Researcher: The target is the cell division protein ZapA from an Acidobacteriota bacterium: MTKTRDADIVTVEVFGGQYPVRSNLNAAYVKRIAEYVDRKMHAAADQMRGGDTVRIAVLTALNIADEHFRLLDARASGSDARRLTLELEELIDSALDSPPPSAPKPPKPAQPA
The starting binder is a nanobody, numbered sequentially along its chain rather than by an antibody scheme: QVQLQESGGGLVQPGGSLRLSCSASGSILNFRSMGWYRQALGKQRELVANITSLGITKYIDSVKGRFTISRDNAKNMVYLQMNSLKPEDTAVYFCNAELGIQLADDPVGDYWGQGTQVTVSS

In silico complex, binder last:
């Protein structure tokens, strides 16, 4: 029991805090997730007028959730859905360092995409 | 506040190439997308190219195959490589960064650069 449970704990650093987490996931992958969140939190803090860590974390979570839904929407709307889905899945694996894809907004509401 | 500064514009003959750069004064990681718009004299500003945080690109039809947008998150840079330039590409080119979700009391709106002139003439 102790061998498997202790081996599943990895400590990550996020926004100056240390967090021992338990999961069945690969430890390097968990650290990569933490690094992505850390960078997003620092970027959010730079954009805010001010705020405590909880406000920064909530804003970061909202933007990560937006990334998630945009990726789901991109998969659903592809014209060559099988091939595009495989390409996006490969990009998603590498994009834990970047926000998800989106269509650009035009400067005017009536401008076609 | 992030500031965007374009560079690399200039005068070039038809068939020539230019590379535009957009330097951000802070992290571009939280932008939903970054892109290039252009405005020719007497015309409305139009999208040219966009790149998302995952590196997914989109182009208007008139520049596909000739222009390539790319980004470097570590350097906070976005680039537009423009090849096979035509007189119709003459315009002021603007860098744009689309904001993600913001708190209601934080700054609003997209970020825009001041523009760089590209002139294609013989």
């Amino acid at each position: 029991m102790t061998k498997t449970r202790d081996a599943d704990i990895v400590t990550v650093e996020v926004f100056g805090g240390q967090y021992p987490v338990r999961s069945n996931l690969n430890a390097a992958y968990v650290k990569r997730i933490a690094e992505y969140v850390d960078r997003k939190m620092h970027a959010a803090a730079d954009q805010m007028r001010g705020g405590d860590t909880v406000r920064i974390a909530v804003l970061t979570a909202l933007n990560i959730a937006d990334e998630h839904f945009r990726l789901l929407d991109a998969r659903a709307s592809g014209s060559d859905a099988r091939r595009l889905t495989l390409e996006l899945e490969e990009l998603i694996d590498s994009a834990l360092d970047s926000p998800p894809p989106s269509a650009p907004k035009p400067p005017k509401p009536a401008q076609p995409a | 506040q992030v500031q965007l500064q374009e560079s690399g514009g200039g005068l070039v003959q038809p068939g020539g190439s230019l590379r535009l750069s957009c330097s951000a004064s802070g992290s571009i990681l939280n932008f939903r997308s970054m892109g290039w718009y252009r405005q020719a004299l007497g015309k409305q500003r139009e999208l040219v190219a966009n790149i998302t945080s995952l590196g997914i690109t989109k182009y208007i039809d008139s520049v596909k195959g000739r222009f390539t947008i790319s980004r470097d998150n570590a350097k906070n840079m976005v680039y537009l490589q423009m090849n096979s330039l035509k007189p119709e590409d003459t315009a002021v080119y603007f860098c744009n960064a689309e904001l993600g979700i913001q708190l209601a009391d934080d700054p609003v709106g997209d970020y825009w650069g001041q523009g760089t002139q590209v002139t294609v003439s013989s």
Where does it sit?

Modeller: On a mostly helical surface. In CDR1, L29 and N30 lie against target R39, K40 and A43, while R32 forms a salt bridge with target D66, close to the like-charged R70. In CDR3, I101 and L103 pack on target L62 and L59, D105 pairs with target R55, and D106 and P107 meet the target's M48–R49 loop. All structures and outcomes here are computed predictions, not measurements.

Researcher: How would Q102V change the interaction with the target?

Modeller: It likely wouldn't change it. This CDR3 glutamine only grazes target Q47 and L59, and valine grazes just L59. The pose shifts, trading D105's salt bridge for extra packing by binder L54 and L103. The starting design remains the running best.

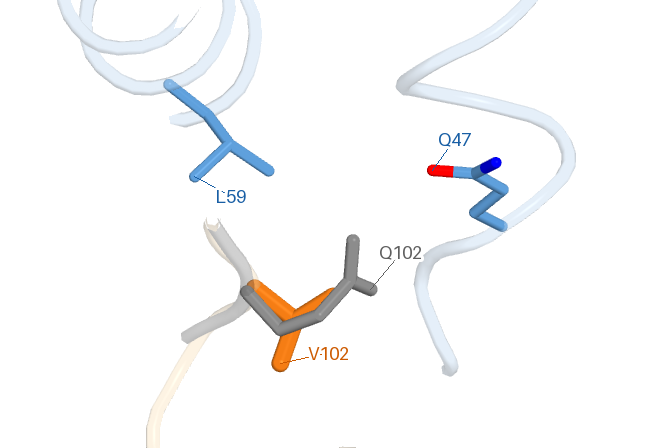
Q102V beside target Q47 and L59, with the old side chain gray, the new one orange and target residues blue. Each close-up shows one of several predicted models, with close polar atoms joined by dashes; a bond that most other predictions lack is treated as absent in the text.

Researcher: Is D106E deleterious to binding?

Modeller: No, it is predicted to be neutral, and is not kept. The longer CDR3 acid still packs on target M48 but loses the hydrogen bond to R49's backbone, which seems dispensable here.

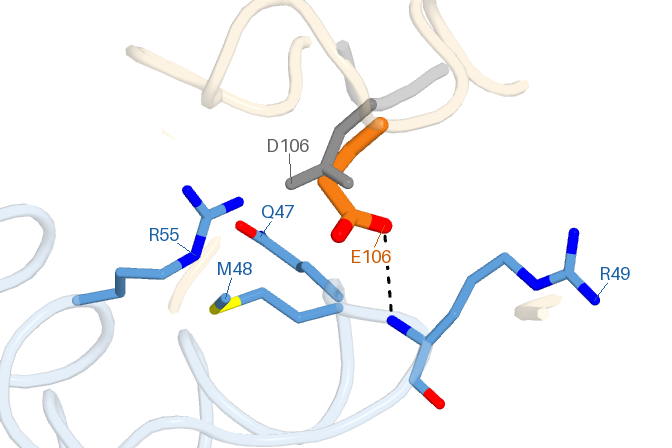
D106E with target Q47, M48, R49 and R55.

Researcher: Summarise the binding consequence of R32F+D105L+D106N.

Modeller: Greatly reduced predicted binding, with no reliable pose. The mutations remove the charges that pair with target D66 and R55 and alter the residue against M48. Losing both salt bridges may be too much, but the effects can't be separated.

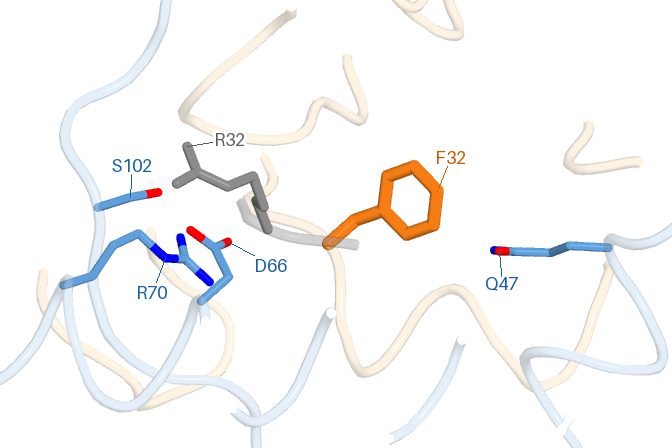
R32F laid onto the earlier pose, near target Q47, D66 and R70.

Researcher: What would I101L do to the interaction?

Modeller: Probably very little, so I101 stays. Leucine keeps this CDR3 position's packing on target L62 and its backbone hydrogen bond to N63, and adds packing on N63. Either aliphatic shape appears to fit.

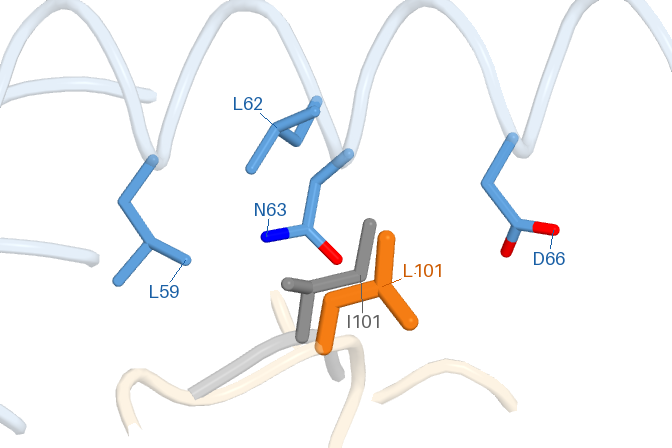
I101L with target L59, L62, N63 and D66.

Researcher: Does L29F+G100K+P107K harm binding?

Modeller: Yes, severely in the prediction, and the variant can't be placed with confidence. L29 and P107 originally pack on basic target residues, and G100 skims target N63. Added lysines may be repelled, and replacing glycine and proline could reshape CDR3.

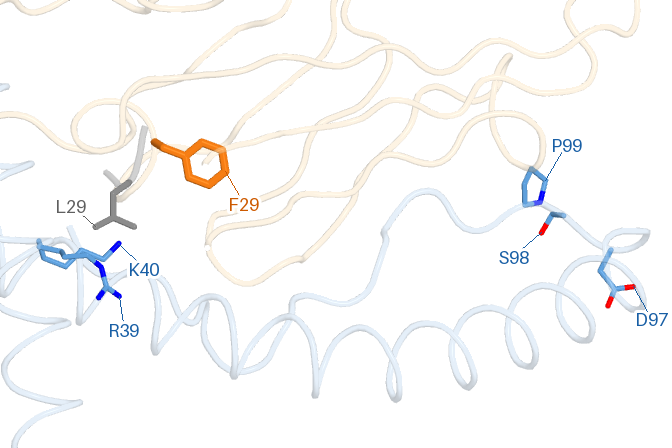
L29F near target R39 and K40.

Researcher: Sum up the effect of L29S+R32Y+I56S.

Modeller: Much weaker predicted binding, again without a dependable pose. Serine removes the leucine lying on target R39 and K40, and tyrosine lacks the charge to pair with D66. I56, in CDR2, has no steady contact to lose, so the CDR1 mutations are likelier culprits.

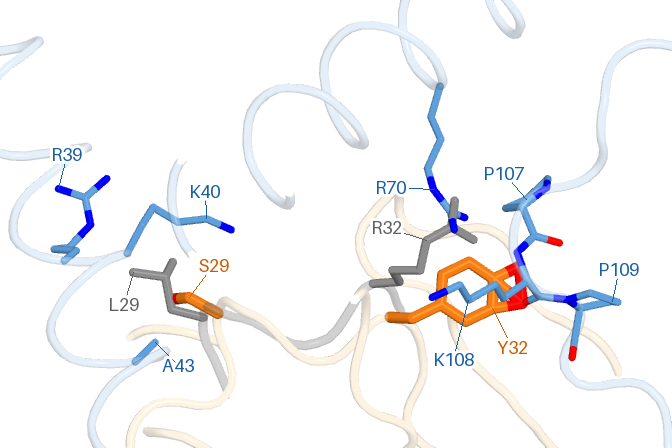
L29S+R32Y near target R39, K40, A43 and R70.

Researcher: How would S53N+L54A+E98Q change the interaction?

Modeller: It likely wouldn't, and the starting design stays. In CDR2, N53 gains a hydrogen bond to target R70, and A54 packs on target L71, which leucine only brushes. CDR3 position 98 makes no steady contact either way.

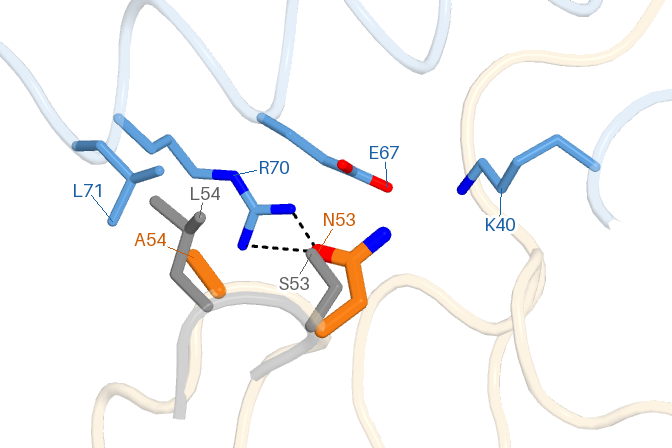
S53N+L54A near target E67, R70 and L71, with the old binder laid onto the new pose.

Researcher: Is N30D+T52F+D105E deleterious?

Modeller: No, it is modelled as neutral and is not adopted. D30 swaps hydrogen bonds to target K40 for a salt bridge with R39, F52 in CDR2 reaches target R70, and E105 still pairs with R55. Binder S53 and L54 gain contacts while D106 leaves target M48, so gains and losses may cancel.

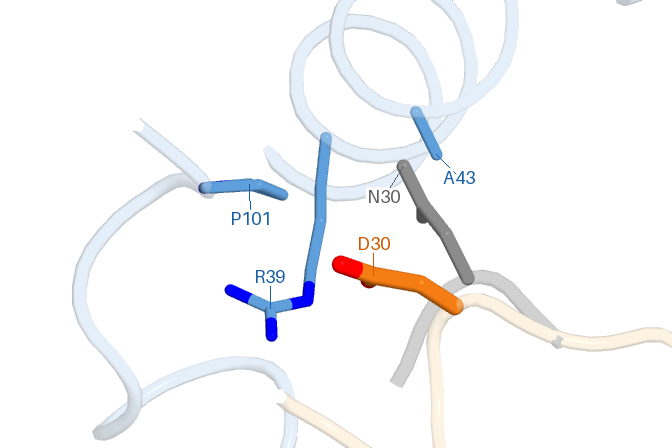
N30D near target R39 and A43, with the old binder laid onto the new pose.

Researcher: What is the binding consequence of I56Y+L99F+L103W?

Modeller: Enhanced predicted binding, making this the running best. L103 packs on target R55 and L59, whereas W103 also covers M48 and V58 and hydrogen bonds to R55's backbone. F99 brings a new CDR3 contact with target Q47, while Y56 makes no steady contact. Broad rings plausibly bury more nonpolar surface, though no mutation is isolated.

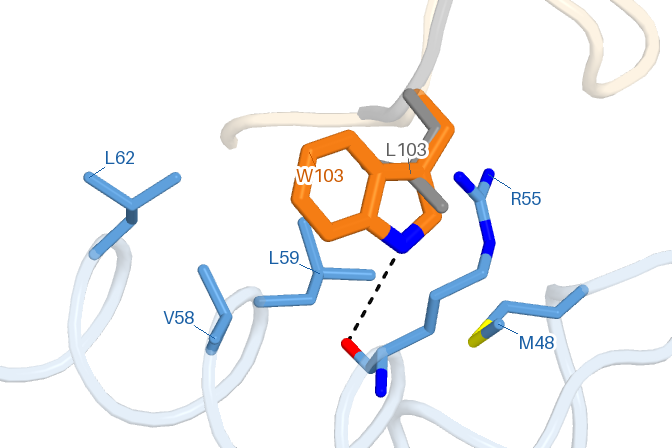
L103W with target M48, R55, V58, L59 and L62.

Researcher: How would S53N alone change the interaction now?

Modeller: It is expected to strengthen it, and is carried forward. In the running best, S53 hydrogen bonds to target R70, and asparagine's longer amide reaches both R70 and E67. Its earlier neutral showing comes with other mutations and a different background.

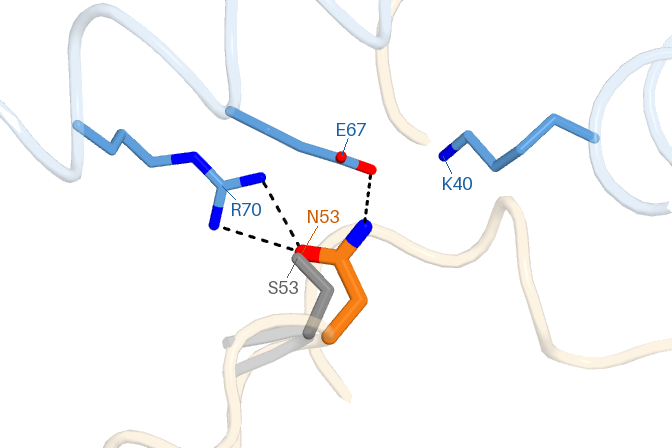
S53N with target K40, E67 and R70.

Researcher: Is E98D+Q102V+D105S deleterious?

Modeller: No, it is predicted to be advantageous and becomes the running best. S105 gives up the salt bridge to target R55, V102 remains peripheral, and D98 has no steady contact. As the pose shifts, binder L29 and N30 lose contacts, but F99 settles onto target A43 and A44, and binder Y111 hydrogen bonds to Q47. The benefit may lie in that repositioning.

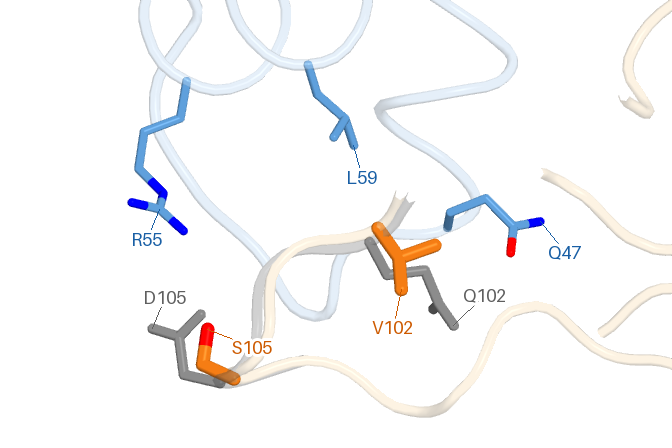
Q102V+D105S with target Q47, R55 and L59.

Researcher: Summarise the consequence of L29S+F99P+W103L.

Modeller: Sharply reduced predicted binding. L103 retains target M48 and L59 but gives up R55, V58 and L62. P99 replaces the ring's packing with a backbone hydrogen bond to Q47, and binder Y111 loses its own bond there. L29 has little contact left to lose, which points toward the missing aromatics.

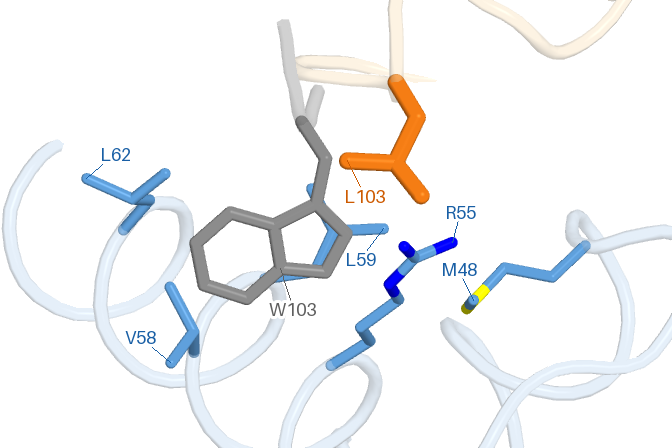
W103L with target M48, R55, V58, L59 and L62.

Researcher: How would Y56S+F99L+W103L change the interaction?

Modeller: It would weaken it greatly, by the prediction. S56 loses the packing that Y56 now has on target A74, L99 reaches only Q47, and L103 covers only M48 and L59. Binder D106 and Y111 lose contacts too. Leucines seem too small to replace both CDR3 rings.

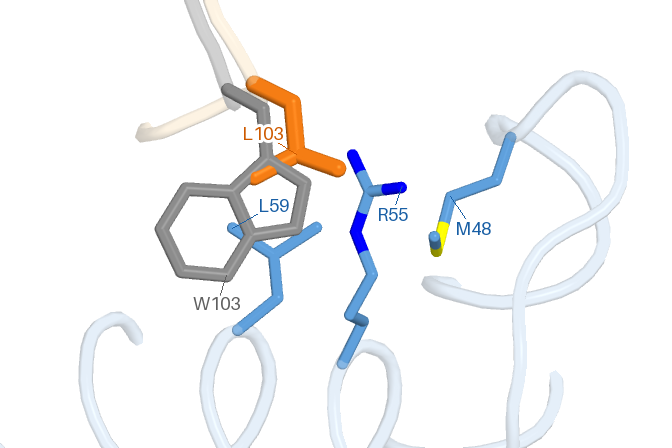
W103L near target M48, R55 and L59, with the old binder laid onto the new pose.

Researcher: Is Y111A harmful to binding?

Modeller: Yes, it is predicted to be deleterious. This CDR3 tyrosine packs on and hydrogen bonds to target Q47, and alanine does neither. Binder F99 also slips off target A43 and A44, suggesting that Y111 helps seat it.

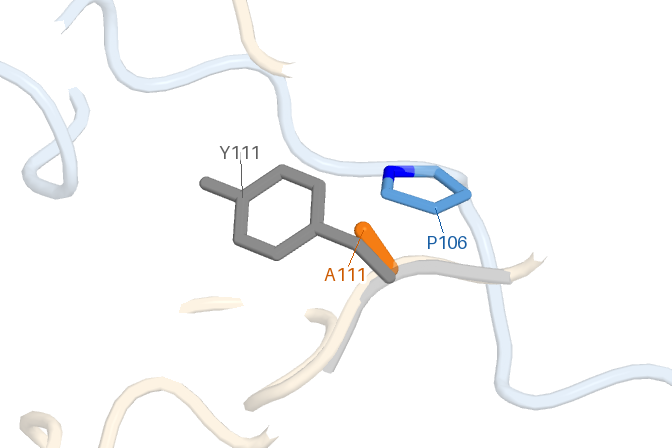
Y111A near target P106, with the old binder laid onto the new pose.

Researcher: What is the consequence of T52I?

Modeller: Reduced predicted binding. Threonine and isoleucine both just brush target R70, though neighbouring binder L54 loses its packing on that arginine. The contacts explain little more, and size alone seems unlikely, given the neutral variant with F52.

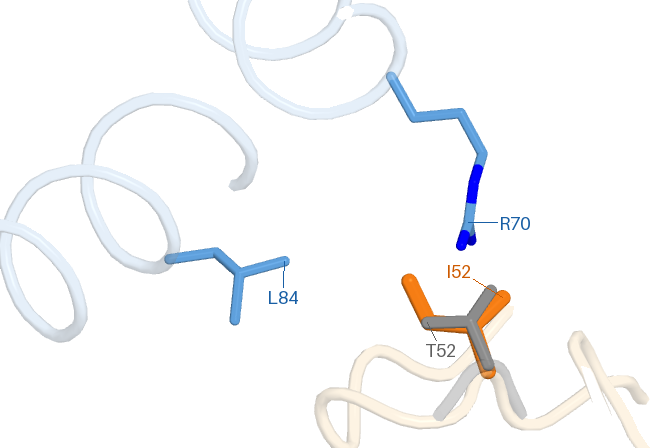
T52I with target R70 and L84.

Researcher: How would Y56E change the interaction?

Modeller: It likely wouldn't, so Y56 stays. Glutamate trades packing on target A74 for glancing contact with R70 and A74. This CDR2 ring apparently contributes little.

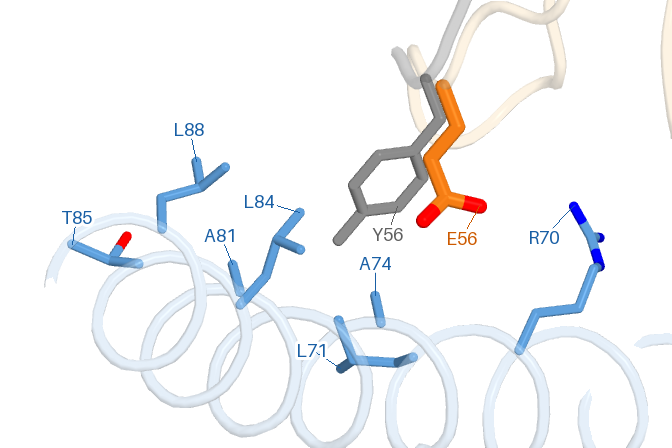
Y56E near target R70, L71 and A74.

Researcher: Is N53R+V102I+Y111K deleterious?

Modeller: Yes, strongly so in the model. R53 gains a salt bridge with target E67 and a hydrogen bond to Y36, but loses R70 and sits near the like-charged K40. I102 packs on target Q47, while K111 loses hold of it. Losing Y111 probably contributes, given the alanine variant.

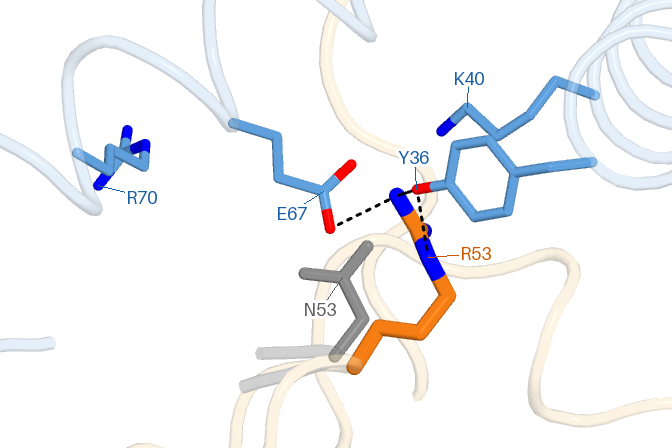
N53R with target Y36, K40, E67 and R70.

Researcher: Sum up L54W+V102A+D106E.

Modeller: Far weaker predicted binding. W54 adds target E67 to leucine's packing on R70 and L71, yet binder N53 loses its bond to R70. A102 only skims target L59, E106 loses the bond to R49's backbone, and binder F99 leaves A43 and A44. Tryptophan may crowd its neighbour, but blame can't be assigned.

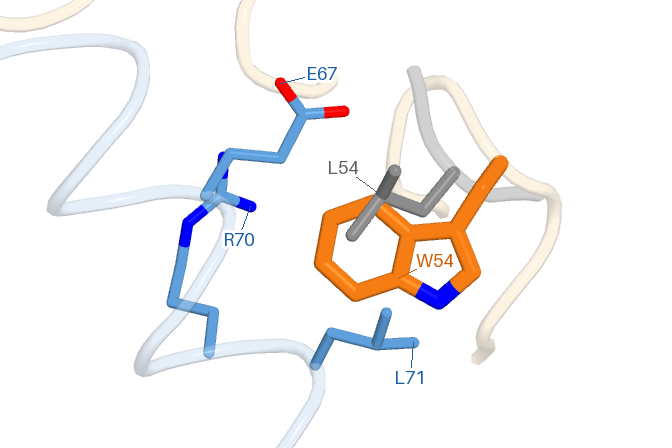
L54W with target E67, R70 and L71.

Researcher: How would F99N change the interaction?

Modeller: It is predicted to weaken it. Asparagine packs on and hydrogen bonds to target Q47 but no longer covers A43 and A44. A polar bond seems a poor substitute for a ring lying across two alanines.

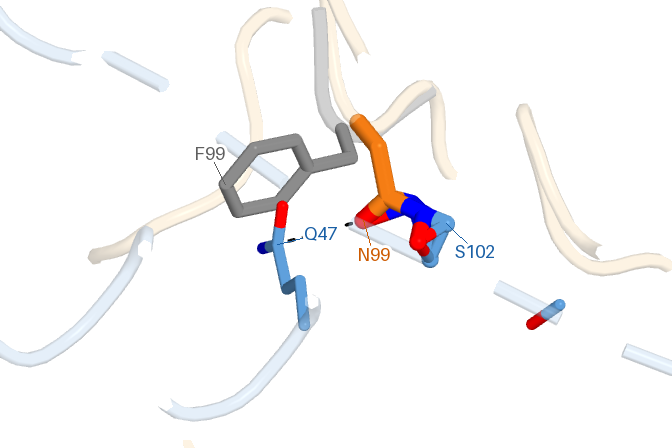
F99N near target Q47, with the old binder laid onto the new pose.

Researcher: Which design is best overall?

Modeller: The one carrying S53N+I56Y+E98D+L99F+Q102V+L103W+D105S, with a confidently modelled interface and far better predicted binding than the start: QVQLQESGGGLVQPGGSLRLSCSASGSILNFRSMGWYRQALGKQRELVANITNLGYTKYIDSVKGRFTISRDNAKNMVYLQMNSLKPEDTAVYFCNADFGIVWASDPVGDYWGQGTQVTVSS

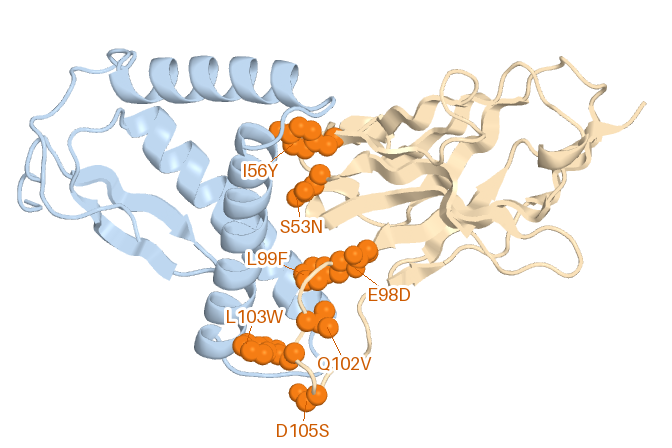
The final complex, with the target pale blue, the binder pale orange and side chains that differ from the start as orange spheres.

Researcher: What does this target want from a binder?

Modeller: The predictions favor aromatics in CDR3: F99 across target A43, A44 and Q47, Y111 hydrogen bonding to Q47, and W103 over M48, R55, V58, L59 and L62. The first two are supported by single mutations, W103 only by combinations. Binder position 101 suits isoleucine or leucine against target L62.

On the charged stretch, they favor an amide at binder 53 bridging target E67 and R70, with T52 and L54 beside it. Binder R32, paired with target D66, looks worth keeping, though it is never changed alone. Position 56 tolerates an acid, and D105's salt bridge is expendable.

They disfavor shrinking the CDR3 aromatics and placing isoleucine at 52. More tentatively, avoid positive charges near the target's basic residues, and bulky additions that cost neighbouring residues their contacts.